Q: What is the target, and where does the binder sit on it?

A: It is LptA from Rhodobacterales, a periplasmic protein that helps carry lipopolysaccharide to the outer membrane. The site is mostly beta strands, with adjoining loops and a little helix.

Q: Here is the target sequence: MYQFLRALCLAAVFALPAVAQQANIRFGGLQQDSSLPVEVTSDSLSVDQGSGAAVFTGNVMAKQGDMRLTAENIRVEYTSDGDGIDRLIATGNVTLVSPTDAAEASEAVYTIASGTVVMTGDVLLTQGRAAISGQELTVNLQDGTGTMTGGVKTVFQPGEAP

The starting binder is this nanobody: EVQLVESGGGVVQPGRSLRLSCAASGFTISSYGMHWVRQAPGKGLEWIGNIGSGGVIIYNPSLKSLVTISRDDSTNTLYLQMNSLRAEDTAIYYCARSESDRPMTDASDYDYWGKGTLVTVSS

Predicted complex (target, then binder):
Amino acid sequence: MYQFLRALCLAAVFALPAVAQQANIRFGGLQQDSSLPVEVTSDSLSVDQGSGAAVFTGNVMAKQGDMRLTAENIRVEYTSDGDGIDRLIATGNVTLVSPTDAAEASEAVYTIASGTVVMTGDVLLTQGRAAISGQELTVNLQDGTGTMTGGVKTVFQPGEAP
Amino acid sequence: EVQLVESGGGVVQPGRSLRLSCAASGFTISSYGMHWVRQAPGKGLEWIGNIGSGGVIIYNPSLKSLVTISRDDSTNTLYLQMNSLRAEDTAIYYCARSESDRPMTDASDYDYWGKGTLVTVSS
């Protein structure tokens, strides 16, 4: 009776995608020229008195080429001389989107000089019918590659015929 | 000699658009933080936005939907596009240079200013 269904459910559960320690990823639309302008918009802007950082709050969007990074808060940290941007730190319902890829996380750090975005906290990457989850996604915008780590799960959603 | 020359100001009717230019000479515009700042009659300076040496564009949130900043490195020129102009946008518009890319917090952050171009929004 219930034992047959339990046995089938256990077998079906074991047929679910395997958890991997690391997944290597190629992005279709996150490679871009890091020399393109980055535009930041928000509901409010303040300057942190201690560090000189620019703090954007409310409906924050950073755009560069076809890439869009959205968050509830983005902190822009400058080089010590203030003559350049060191990194952007996004927190609160963070999304990183291109025409073909979408990633969600709790936090993202974009390091300008290296062209690297590190997304952390219940990361979910969607590429077409595939979904990849983990705890940390590292994106290299210069070559369009990345690595997902931390309890990695890959789910391929079967599509209907075209 | 470092010079910044604004142009494109004038009298416009409310609701119209206007593009201001800032021609830079004596330095490479992409090597500095370049800012737009305005001063309405009888008011203090209001920071509009900037484009940093690294190409990051930051706007005053109160103006985010009304202005666009761009830079043409081949002509060494900074631009401010203004849309849907209102009477309160009447001001002298300045471009300013800074060694810092930080959003304006203090007028002392700018080492060179243009002479300004007057925009009057009047029906």

How should I read the comparisons?

A: All structures and effects are computed, and none has been confirmed by experiment. Each mutant is compared with the parent sequence, meaning the best design so far. Numbering runs sequentially along each chain, without an antibody scheme.

Q: In the binder's CDR2 loop, S53 hydrogen-bonds to the backbone of target D83. Is this binder improved by S53Y?

A: It appears not; predicted binding worsens sharply. The mutant cannot be placed reliably on the target. Tyrosine is probably too bulky for a spot where serine reaches the target's backbone.

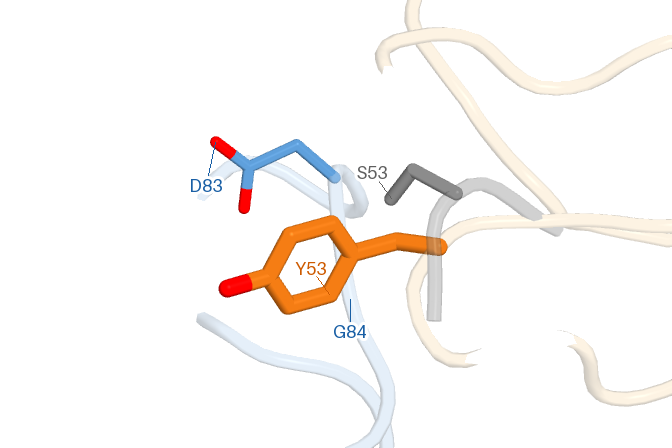
S53Y is overlaid on the parent's pose near target D83 and G84, with the old side chain gray, the new one orange and target residues blue. Dashes in these pictures mark polar contacts in a single prediction; the discussion ignores those that don't recur across predictions.

Q: Binder I57 lies against target P37 and E39 and makes backbone hydrogen bonds with V38 and V40. Can you tell me whether I57G improves or worsens binding?

A: It worsens it, in the prediction. Only the bond to target V38 survives at this position, although binder D101 gains a backbone hydrogen bond to target Y78 and binder P103 meets target V47. Glycine removes the side-chain packing and probably loosens the strand pairing.

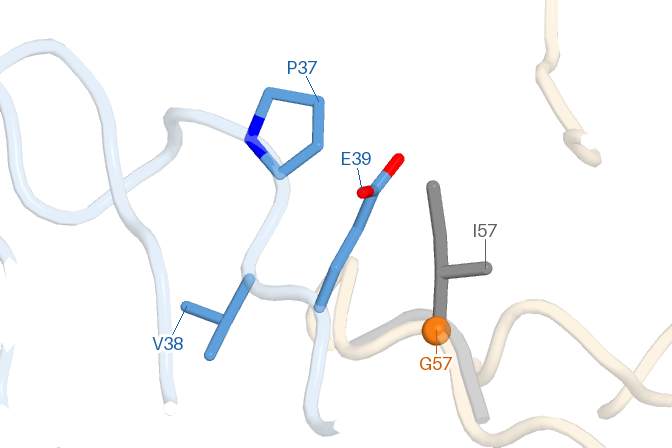
I57G is shown with target P37, V38 and E39.

Q: In CDR3, binder D101 rests on target Y78 and D83, and its backbone bonds to that of G82. What does D101S do to affinity?

A: It is predicted to reduce it. No dependable pose emerges, so the new contacts are unknown. Serine may be too small to hold this part of the loop in place.

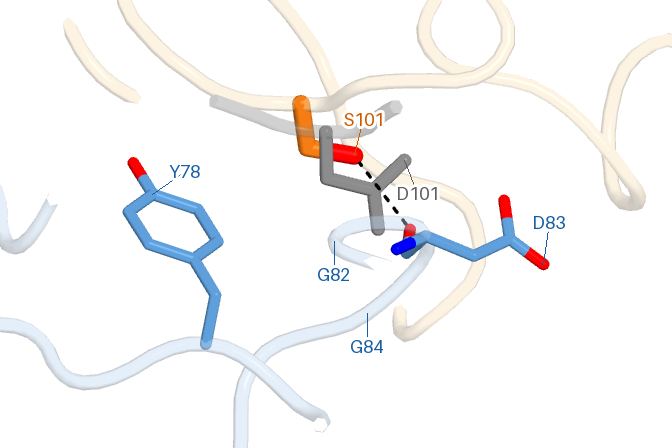
D101S is shown with target Y78, G82, D83 and G84.

Q: Binder R102 contacts target G52 and Y78 and hydrogen-bonds to the G52 backbone. Is binding lower or higher after R102M?

A: Lower, as modelled, and the binder's placement becomes uncertain. Methionine is long, but it cannot donate a hydrogen bond as arginine does, which may account for the loss.

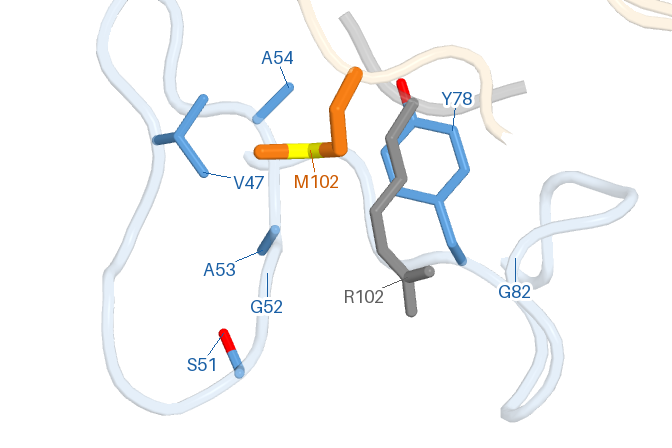
R102M is overlaid on the parent's pose among target residues including G52 and Y78.

Q: Binder V56 sits against target V38 and I85. Is the binder improved by V56P?

A: It appears not; computed binding is far worse, with no trustworthy pose. Proline restricts the backbone, and it probably distorts the stretch of CDR2 that pairs with the target strand.

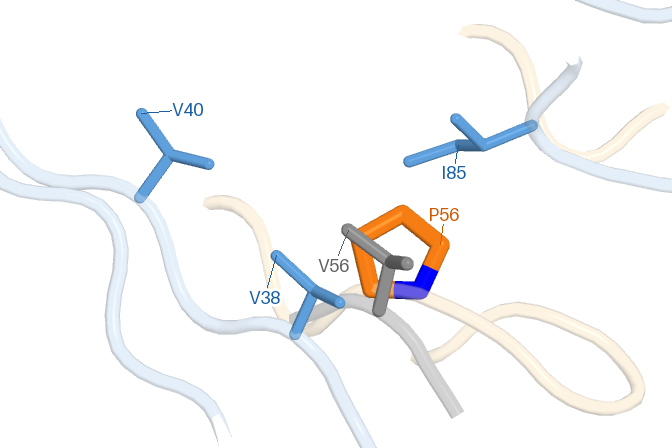
V56P is shown with target V38, V40 and I85.

Q: Binder Y110, in CDR3, has no lasting contact with the target. Does Y110F improve or worsen binding?

A: Neither; the prediction looks neutral. F110 also stays off the target, while binder P103 picks up target V47. The hydroxyl seems dispensable, but the mutation is not carried forward.

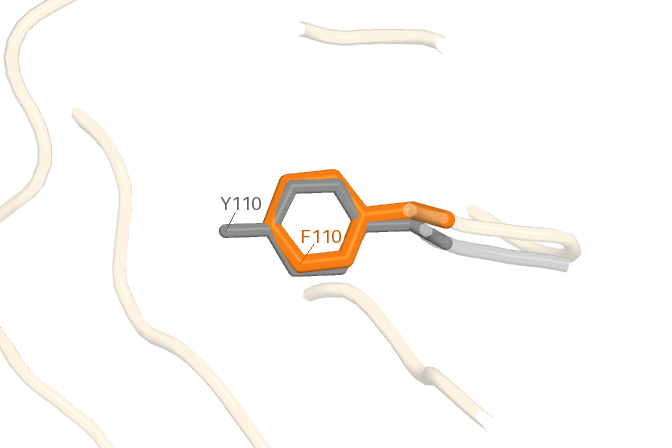
Y110F is shown with no target residue near enough to draw.

Q: Return to binder R102, with its hydrogen bond to target G52 and its packing against G52 and Y78. What does R102H do to affinity?

A: It reduces the predicted affinity. Histidine still touches target G52 and Y78, but the hydrogen bond is gone. Together with the methionine mutant, this suggests that packing alone cannot replace arginine's long reach to the backbone.

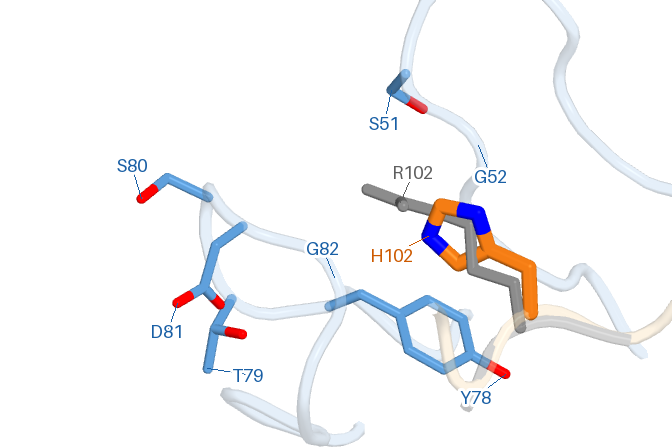
R102H is shown with target S51, G52 and the stretch from Y78 to G82.

Q: Binder G55 makes a backbone hydrogen bond with target V38. Is binding lower or higher after G55T?

A: Neither; it is computed to be essentially the same. Threonine keeps the bond and reaches target S35 and L36, but binder V56 loses target V38 and binder P103 loses target Y78. The gains and losses may cancel.

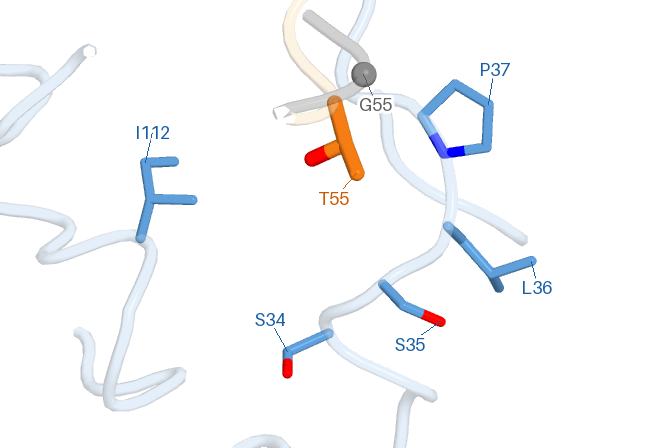
G55T is shown with target S34, S35, L36, P37 and I112.

Q: So the parent sequence still has G55, bonded to the backbone of target V38. Is the binder improved by G55L?

A: It appears so; predicted binding improves, and G55L joins the parent sequence. Leucine keeps the backbone bond and adds packing against target S35, without the losses seen with threonine. It branches farther from the backbone, which may let it reach the target without disturbing its neighbours.

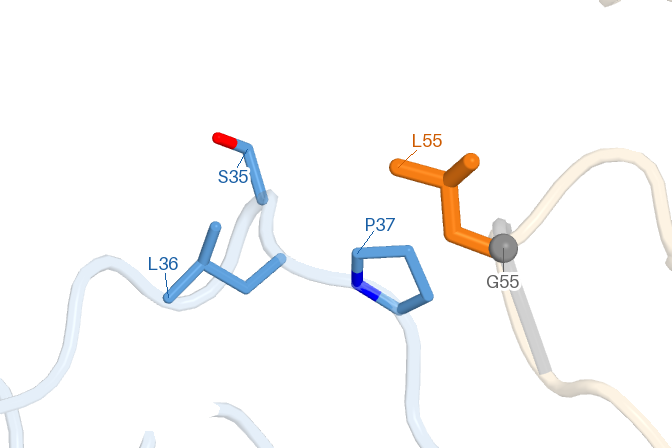
G55L is shown with target S35, L36 and P37.

Q: Binder M104 makes no consistent target contact. Can you tell me whether M104L improves or worsens binding?

A: Neither; it looks neutral in the prediction and is not kept. Leucine does settle against target L45, S46 and V47. The contacts do not explain why this brings no benefit.

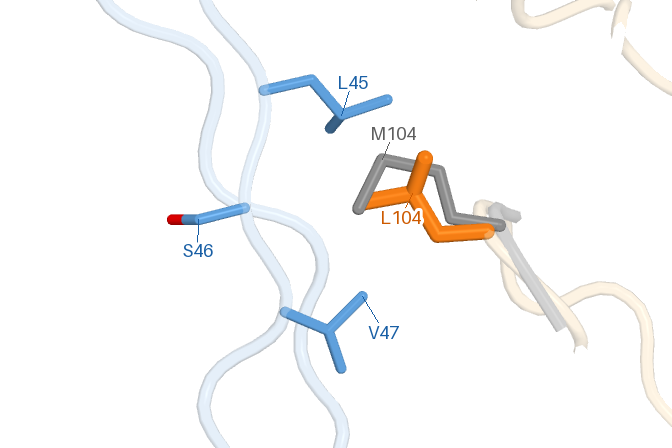
M104L is shown with target L45, S46 and V47.

Q: Binder R102 still bonds to target G52 and leans on G52 and Y78. What does R102G do to affinity?

A: It greatly reduces the expected affinity, and no reliable pose remains. Glycine does more harm than methionine or histidine, plausibly because it gives up both packing and the side-chain hydrogen bond while making CDR3 more flexible.

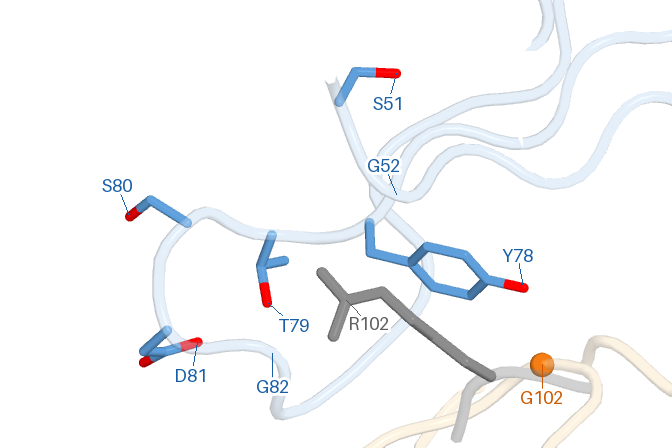
R102G is shown with target S51, G52 and the stretch from Y78 to G82.

Q: Binder I58 touches target F56. Is binding lower or higher after I58L?

A: Much higher, as predicted, so I58L joins G55L in the parent sequence. Leucine contacts target V40 and I85 as well as F56. Moving the side-chain branch probably fits this hydrophobic patch better at no extra size.

The surroundings adjust too. Binder V56 reaches target I112. Binder D101 shifts its backbone bond from target G82 to D83 and trades Y78 for I85, while binder S100 loses its bond to target G82.

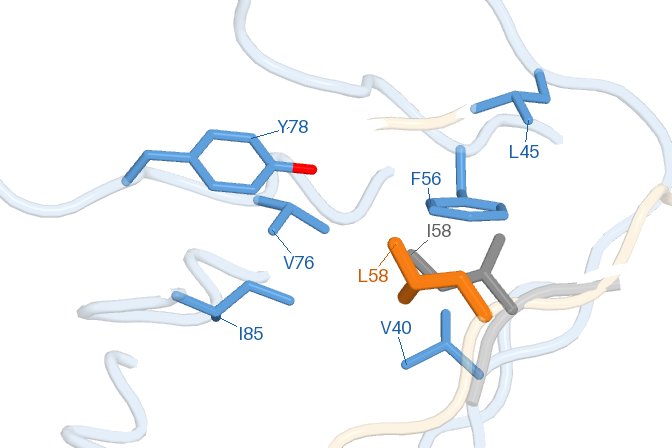
I58L is shown with target V40, L45, F56, V76, Y78 and I85.

Q: Binder P103 now rests on target L45 and A54. Is the binder improved by P103L?

A: It appears not; modelled binding worsens. Leucine keeps those contacts and adds target V47. Binder S53 and S100 regain bonds to target D83 and G82, and binder D101 returns to target Y78. However, binder L58 and D101 lose target I85, and D101 loses its backbone bond with target D83. Proline's rigidity may support the more favorable arrangement.

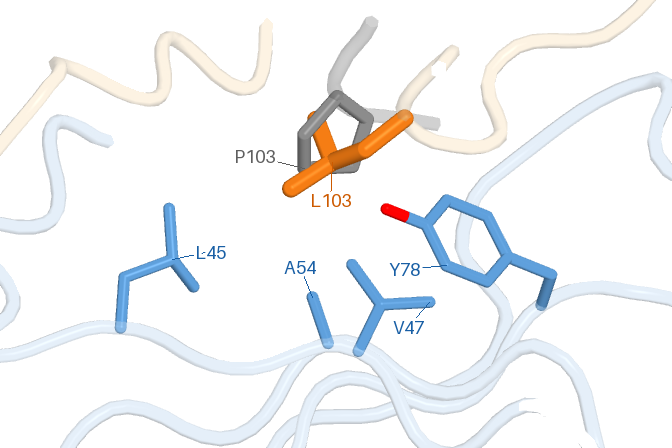
P103L is shown with target L45, V47, A54 and Y78.

Q: Binder T105 only grazes target V47. Does T105S improve or worsen binding?

A: Neither; the computed effect is neutral, and the parent sequence stays. Serine has no persistent target contact, which suggests that threonine's light touch contributes little.

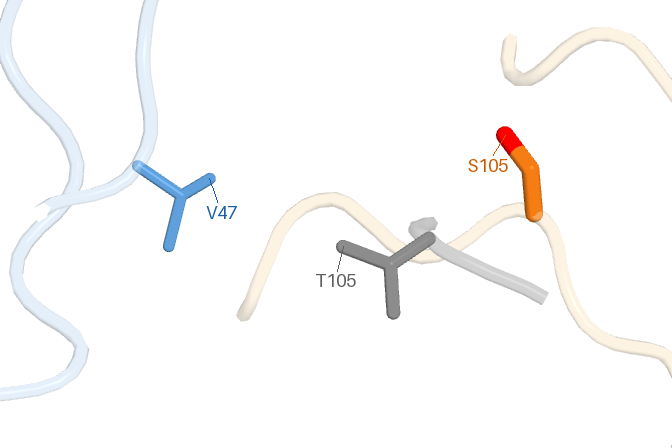
T105S is shown with target V47.

Q: Binder G54 just brushes target I112. What does G54W do to affinity?

A: It cuts the predicted affinity severely. Tryptophan lies against target I112 and A113, and binder L55 gains target L36 and P37. But the hydrogen bond from binder Y59 to target E39 disappears, as does the backbone bond between binder D101 and target D83. The large ring probably pushes the binder out of alignment.

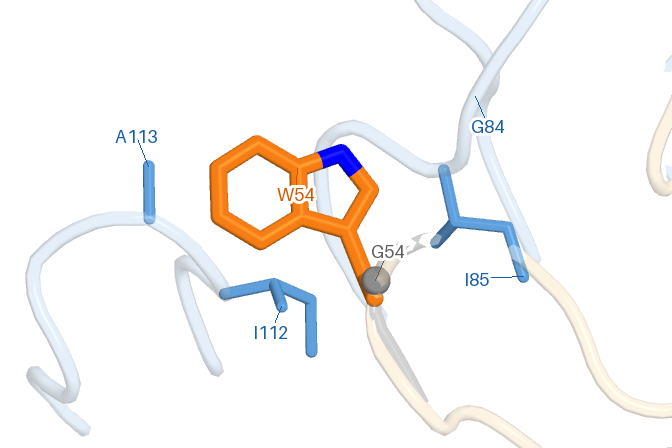
G54W is shown with target G84, I85, I112 and A113.

Q: Binder I57 still covers target P37 and E39 and pairs with the backbone of V38 and V40. Is binding lower or higher after I57F?

A: Far lower, by prediction. Phenylalanine keeps those contacts and adds packing against target V38, while binder D101 and R102 pick up target Y78 and G52, respectively. Yet binder Y59 and D101 lose the same hydrogen bonds as with G54W. Since glycine also fares poorly, this position seems to suit a medium-sized side chain.

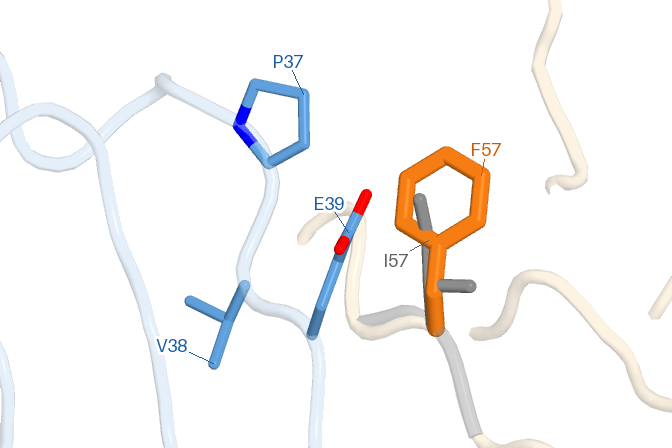
I57F is shown with target P37, V38 and E39.

Q: Binder E99 makes only marginal contact with target D83. Is the binder improved by E99Q?

A: It appears not; predicted binding hardly changes, so E99 stays. Glutamine is just as peripheral, and binder P61 gains contact with target S42. Any repulsion between the original acidic side chains is probably minor.

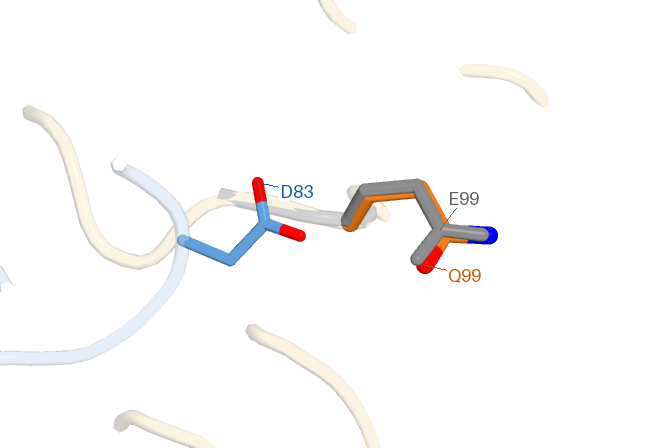
E99Q is shown with target D83.

Q: Binder Y59 lies against target E39, hydrogen-bonds to it, and pairs with the backbone of target V40. Can you tell me whether Y59H improves or worsens binding?

A: It worsens it, as modelled. Histidine keeps the interactions with target E39 but loses the backbone bond to V40, and binder K64 loses its salt bridge with target D43. The smaller ring may need a shift to reach E39, loosening this end of the interface.

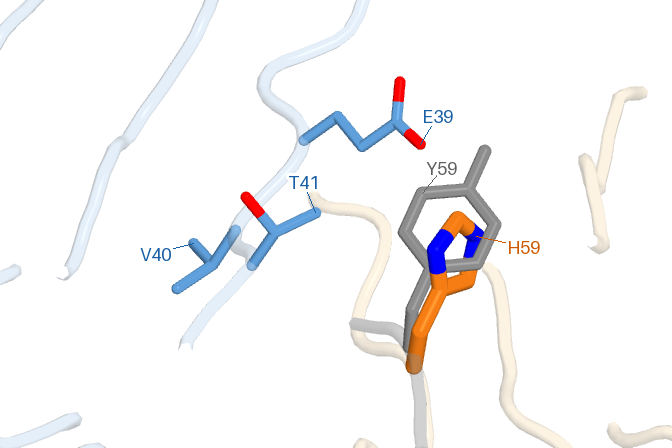
Y59H is shown with target E39, V40 and T41.

Q: Which design comes out best overall?

A: The one carrying G55L and I58L. It is predicted to bind far better than the starting nanobody, and its interface is modelled with confidence.

Its sequence is: EVQLVESGGGVVQPGRSLRLSCAASGFTISSYGMHWVRQAPGKGLEWIGNIGSGLVILYNPSLKSLVTISRDDSTNTLYLQMNSLRAEDTAIYYCARSESDRPMTDASDYDYWGKGTLVTVSS

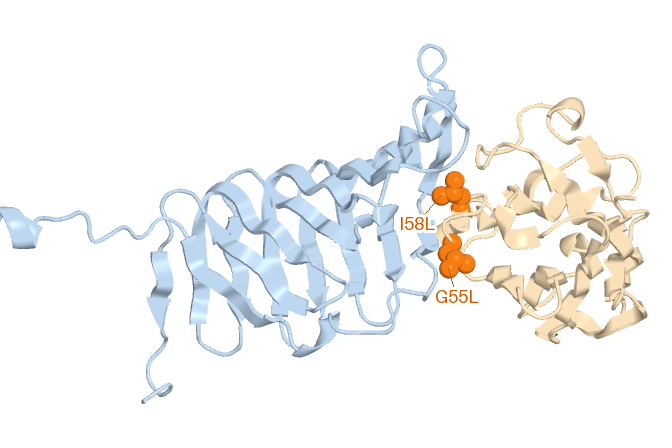
The whole final complex is shown with the target pale blue, the binder pale orange and the side chains changed by G55L and I58L as orange spheres.

Q: What does this target want from a binder?

A: The predictions favor a CDR2 that pairs like a beta strand with target V38 and V40, through the backbones of binder L55, I57 and Y59. Leucine suits binder position 55, beside target S35, and especially position 58, against target V40, F56 and I85. Binder V56 and I57 supply medium-sized hydrophobic side chains, and binder Y59 offers a hydrogen-bonding ring to target E39.

In CDR3, they favor keeping D101 by target D83 and I85, R102 for its reach to the backbone of target G52, and P103 against target L45 and A54. In the framework, W47 and P61 cover target L45, and K64 forms a salt bridge with target D43, though no mutant tests these positions.

They argue against large aromatics at binder positions 53, 54 and 57, proline at 56, and glycine at 57 or 102. Conservative mutations at binder positions 99, 104, 105 and 110 make little difference. Extra contact alone is a poor guide: the predictions favor side chains that fit the surface while preserving the strand pairing and the hydrogen bonds to target E39, G52 and D83.